# Editing a minibinder against a polyketide cyclase

The starting design is a 71-residue helical minibinder, modelled against a polyketide cyclase from Gammaproteobacteria.

Starting design: SLEELKELLDALKADIGEFEPGEFAIIVAALVKQAKKEAEENEEDQEEVEEFIDALYDLYDKYEEKKKKKQ

Target: MVRAQANIEIQRAPESVYRFITDDFARNYPRWSPEVKELRLLSKGPLRVGTLARQVRVDQGRRTESTFKITQMQPHQRLTFQGTSFPFVVDYRIGAGNAHTKLSFTFELRRLDLMMRPFEKLIRVAVQEGAERTVRNLKRLIESEVAAESEKA

All structures and binding outcomes here come from computation, and none has been measured.

The binder spans two kinds of surface. Its L8 and L12 in helix 1, F19 in the following loop, and I26, I27, A30 and L31 in helix 2 cover a hydrophobic patch centred on target M115, M116, F119, L122 and I123. The other surface is polar. There, binder K36 and Y57 hydrogen-bond to target Q60, while D61 and E64 in helix 3 form salt bridges with target R62.

## Round 1: F19I

Is F19I predicted to be good or bad for binding?

Result: Bad. The binder's loop residue F19 lies against target M115, M116 and F119, whereas isoleucine only grazes M115. The salt bridge from binder E64 to target R62 also disappears. The shorter, branched side chain probably cannot span the patch as the ring does, and F19 stays.

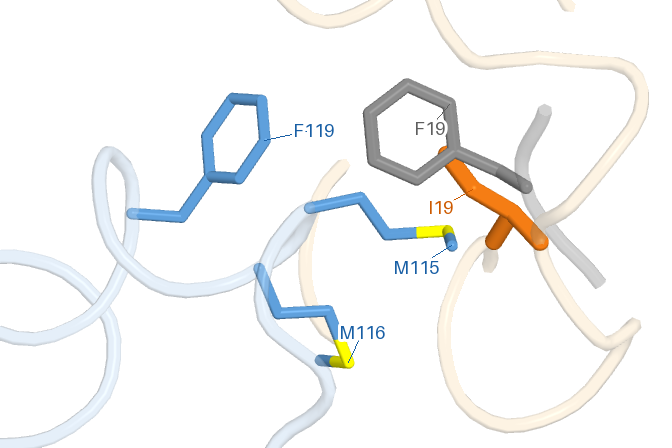
F19I beside target M115, M116 and F119, with the old side chain gray, the new one orange and target residues blue. Here and below, any dashes link polar atoms that lie close in one sampled model; a bond that most other predictions lack is treated as absent in the text.

## Round 2: E23N

If E23N goes into the binder, is the modelled complex more or less stable?

Result: About equally stable. Binder E23, early in helix 2, touches target M116 and sits near the similarly charged target D113. Asparagine removes that pairing and keeps the M116 contact, but this relief alone seems to count for little. The edit is not kept.

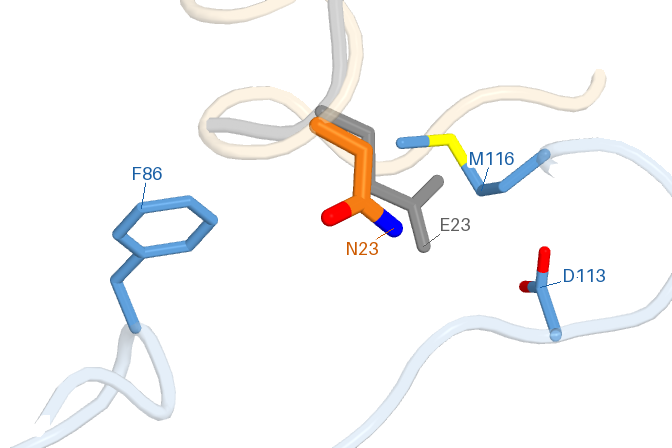
E23N with target F86, D113 and M116.

## Round 3: A29V and V32I

What are A29V and V32I together likely to do to binding?

Result: They are predicted to enhance it. In helix 2, valine rests against target D59 and Q60, which alanine hardly reaches, and I32 maintains the contact with Q60. Binder K33 gains a salt bridge to D59 and touches Q60, while binder I26 loses target L109 and binder Y57 loses a backbone hydrogen bond to target R62.

Fuller packing around Q60 may explain the gain, though neither edit can be credited alone. Both enter the best design so far.

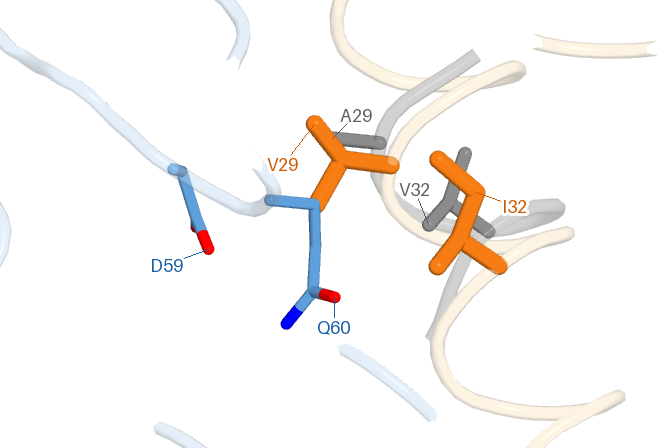
A29V and V32I with target D59 and Q60.

## Round 4: A30V and Y57Q

Is the interaction likely to be reinforced by A30V and Y57Q?

Result: No, it is predicted to stay much as it is. V30 extends a helix 2 contact from target L122 to I123 and A126, but neighbouring binder L31 loses L122. In helix 3, Q57 hydrogen-bonds to target R62, replacing tyrosine's packing there and its bond to the target Q60 backbone. Gains and losses may cancel, and neither edit is retained.

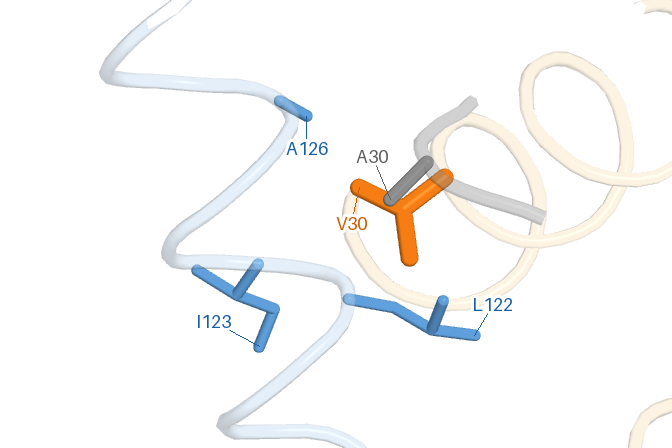
A30V with target L122, I123 and A126.

## Round 5: I27K

Does I27K render the binder less effective at binding the target?

Result: Yes, far less effective in the prediction. I27 in helix 2 nestles against target M116 and F119. The lysine variant cannot be placed reliably on the target, so its contacts are unknown. The likely trouble is the cost of burying a charge among nonpolar side chains. I27 stays.

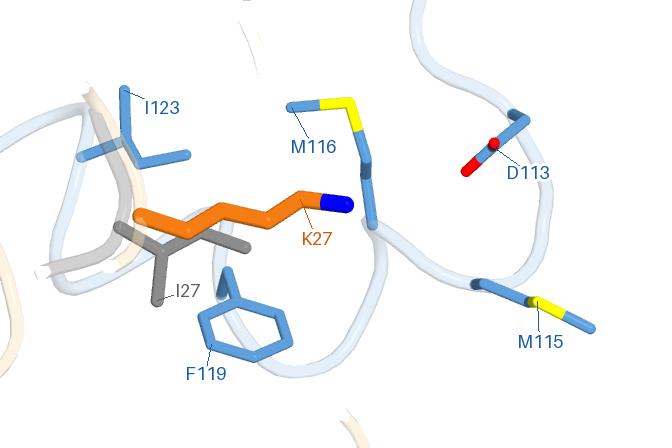
I27K with target D113, M115, M116, F119 and I123.

## Round 6: L12I and A30S

Imagine the best design so far with only L12I and A30S added. How does its affinity compare?

Result: Its predicted affinity is lower. Position 12 in helix 1 still touches target F119, and S30 keeps target L122 while adding I123, so the contacts do not explain the decline. Isoleucine's different branching or serine's polar hydroxyl could suit this greasy surface less well, but their effects are not separated. Both edits are dropped.

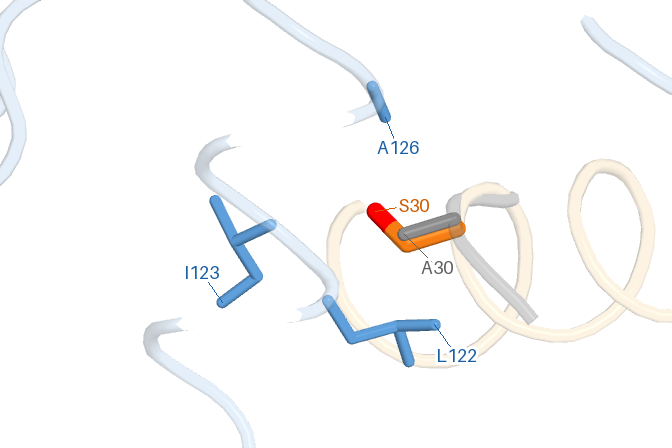
A30S with target L122, I123 and A126.

## Round 7: E18R

Is E18R good or bad for predicted binding?

Result: Good. Position 18, at the end of helix 1, leans on target M115 before and after the edit, so the contacts offer no clear cause. One possibility is that reversing the charge improves longer-range electrostatics in this acidic binder. R18 is carried forward.

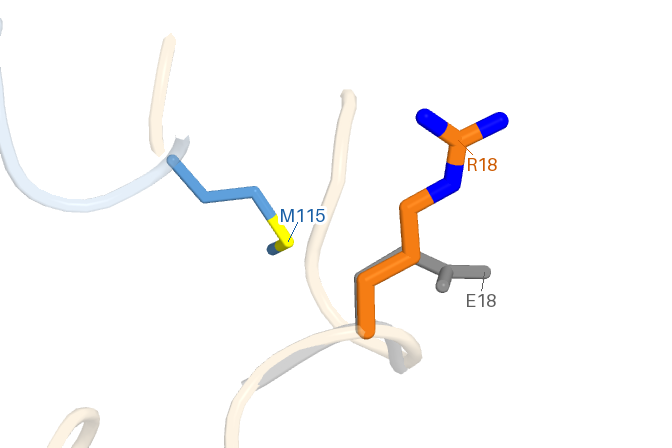
E18R with target M115.

## Round 8: K37R

With K37R in the binder, is the complex expected to be more or less stable?

Result: About equally stable. Lysine and arginine at this helix 2 position both form a salt bridge with target E129. Either positive group appears to serve, and K37 remains.

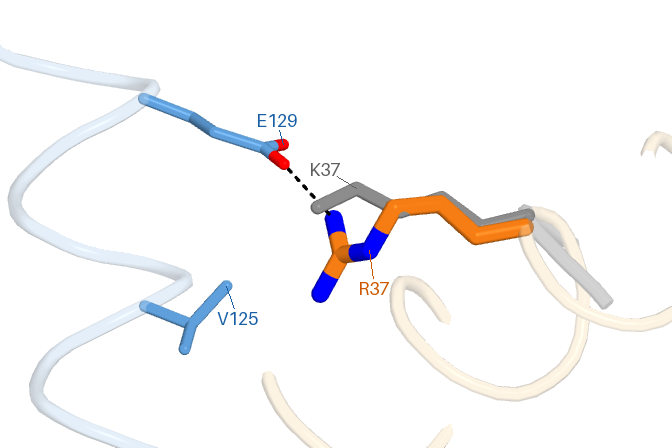
K37R with target V125 and E129.

## Round 9: L31V

What is L31V likely to do to binding?

Result: It is predicted to diminish it greatly. L31 reaches from helix 2 to target L122, while valine only brushes L122 and F119. Binder A30 gains target I123, and binder V29 loses a contact with target R62. Valine is hydrophobic too, but it is shorter and less suited to a helix, so it may leave the patch loosely covered. L31 stays.

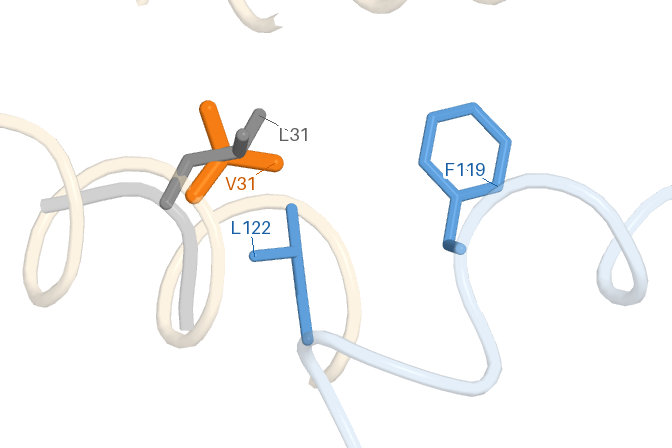
L31V with target F119 and L122.

## Round 10: I27E

Is I27E likely to reinforce the interaction?

Result: No, it is predicted to undermine it severely. With glutamate replacing the isoleucine that meets target M116 and F119, no dependable bound arrangement emerges. Both charge signs now fare badly here, which suggests that the site needs a nonpolar side chain. I27 is retained.

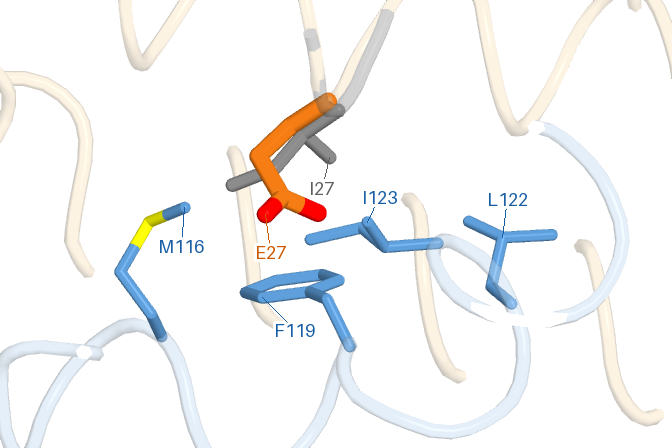
I27E, laid onto the earlier design's pose, with target M116, F119, L122 and I123.

## Round 11: A30G and Y60W

Do A30G and Y60W make the binder less effective?

Result: No, it is modelled as about equally effective. Glycine gives up most of position 30's contact with target L122, while tryptophan in helix 3 lies against target R62 as tyrosine does. Binder A11 gains target F119, but binder V29 loses R62 and binder K33 loses target D59 and Q60. Either aromatic ring can plausibly cover the arginine, although the edits could also offset each other. Neither is kept.

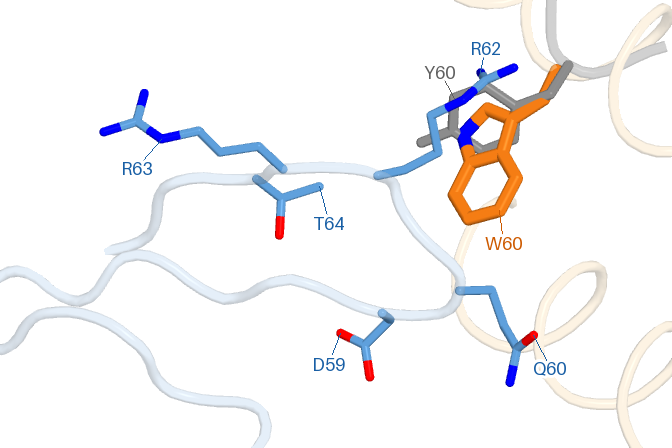
Y60W with target D59, Q60, R62, R63 and T64.

## Round 12: V29A and L31F

Suppose a variant differs from the best design so far only by V29A and L31F. How does its affinity compare?

Result: Its computed affinity is lower. Alanine at binder position 29 loses target R62 and only skims D59 and Q60. F31 keeps target L122 and adds F119. Lost packing at 29 would fit round 3, but an awkward fit of the larger ring at 31 is also possible. V29 and L31 remain.

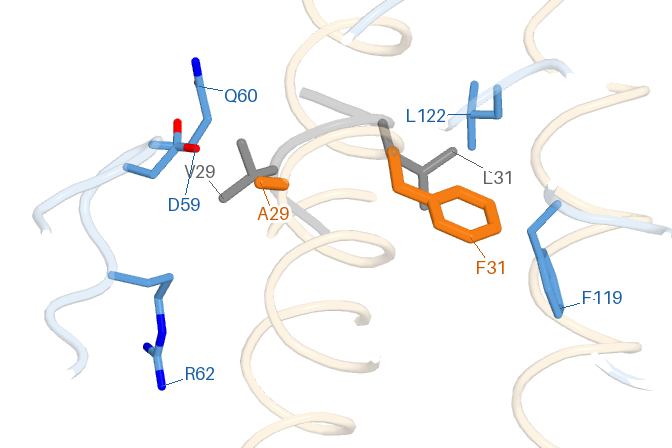
V29A and L31F with target D59, Q60, R62, F119 and L122.

## Round 13: G22D

Is G22D expected to be good or bad for binding?

Result: Good. Glycine near the start of helix 2 scarcely meets target F86, whereas aspartate rests against it. Binder K33 also no longer sits close to the like charge of target R133. Aspartate often stabilizes the first turn of a helix, so it may help through shape as well as contact. D22 joins the best design so far.

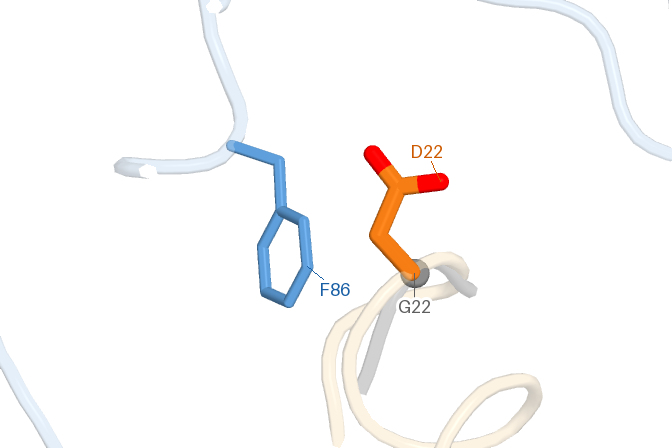
G22D with target F86.

## Round 14: E23Q and A25F

If E23Q and A25F go in, is the modelled complex more or less stable?

Result: More stable. Q23 replaces the like-charge pairing with a hydrogen bond to target D113, keeps M116 and adds F86. Nearby in helix 2, A25 hardly reaches target T64, but F25 spreads across R57, D59, R62, R63 and T64. Binder D22 gains a hydrogen bond to T64, although binder K33 is again near target R133.

The ring probably exploits the nonpolar portions of these polar strand residues. Round 2 suggests that removing the charge at 23 is not enough, though the longer glutamine makes a bond that asparagine does not. Either edit may contribute, and both are carried forward.

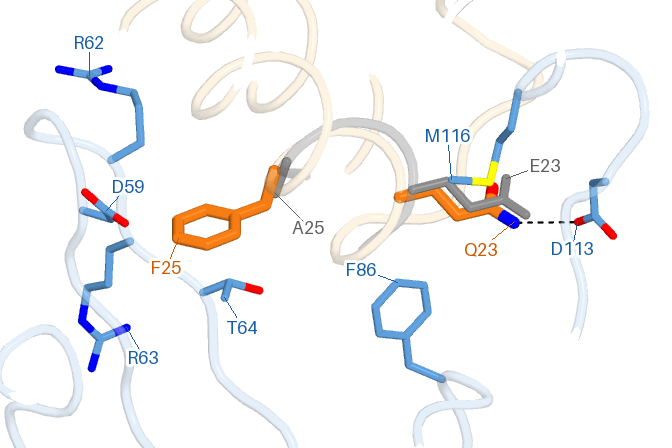
E23Q and A25F with target D59, R62, R63, T64, F86, D113 and M116.

## Round 15: A30S and Y57D

What are A30S and Y57D likely to do to binding?

Result: Little or nothing, by prediction. S30 still touches target L122. D57 trades tyrosine's bond to the target Q60 backbone and its packing against R62 for a salt bridge and a backbone hydrogen bond with R62. Binder E64 also pairs with R62 and binder L8 gains L122, while binder D15 loses target M115. The exchanges appear to balance, and neither edit is adopted.

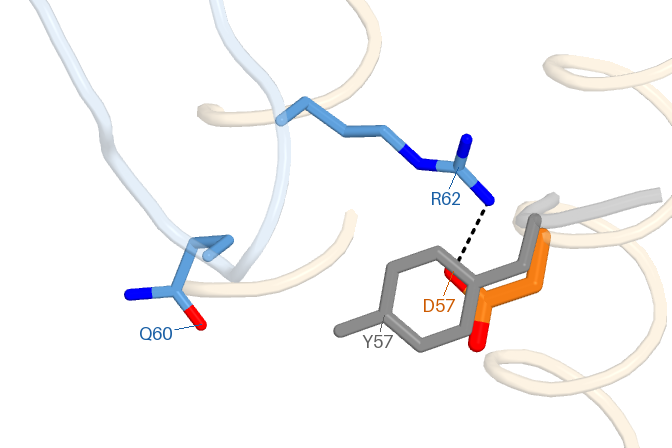
Y57D with target Q60 and R62.

## Round 16: A11D and F19K

Are A11D and F19K likely to reinforce the interaction?

Result: No, they are expected to weaken it sharply. K19 keeps target M115 but loses M116 and F119. D11 in helix 1 brings a charge to the fringe of target P118 and F119. A new hydrogen bond from binder Y60 to the target R63 backbone does not compensate. Losing the ring probably hurts, as in round 1, but D11 may share the blame. Both edits are discarded.

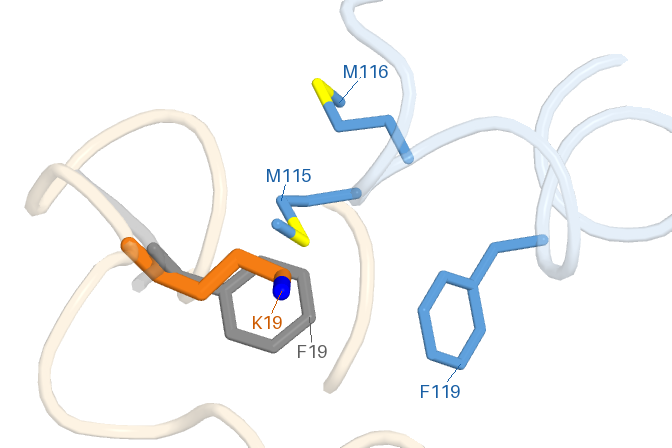
F19K with target M115, M116 and F119.

## The final design

The best design overall comes from round 14 and carries E18R, G22D, E23Q, A25F, A29V and V32I. It is predicted to bind far better than the start, with a confidently modelled interface.

Final design: SLEELKELLDALKADIGRFEPDQFFIIVVALIKQAKKEAEENEEDQEEVEEFIDALYDLYDKYEEKKKKKQ

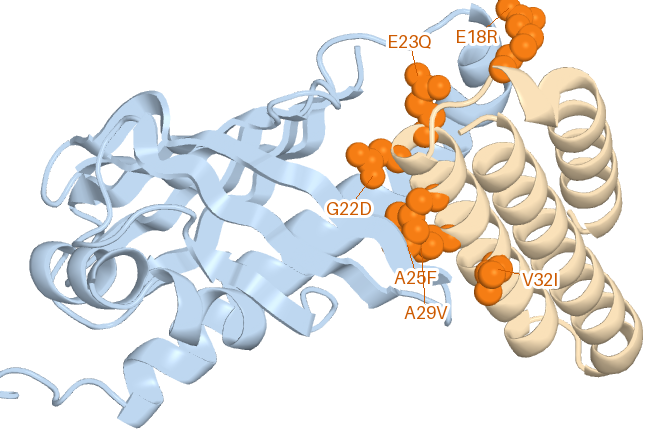
The final complex, with the target pale blue, the binder pale orange and side chains that differ from the start shown as orange spheres.

## What this target wants from a binder

The predictions favor full hydrophobic coverage of target M115, M116, F119 and L122, with an aromatic ring at binder position 19, a nonpolar side chain at 27 and leucine's reach at 31. Along the target's stretch from R57 to T64, they favor F25, V29 and I32, with Q23 bonding to target D113, although these gains all come from paired edits. R18 and D22 each improve predicted binding as single edits.

Other binder positions look more permissive. Lysine or arginine at 37 suits target E129, and paired edits suggest some freedom at 30, 57 and 60. The predictions argue against charge of either sign at 27, shortening 31 to valine and giving up the ring at 19.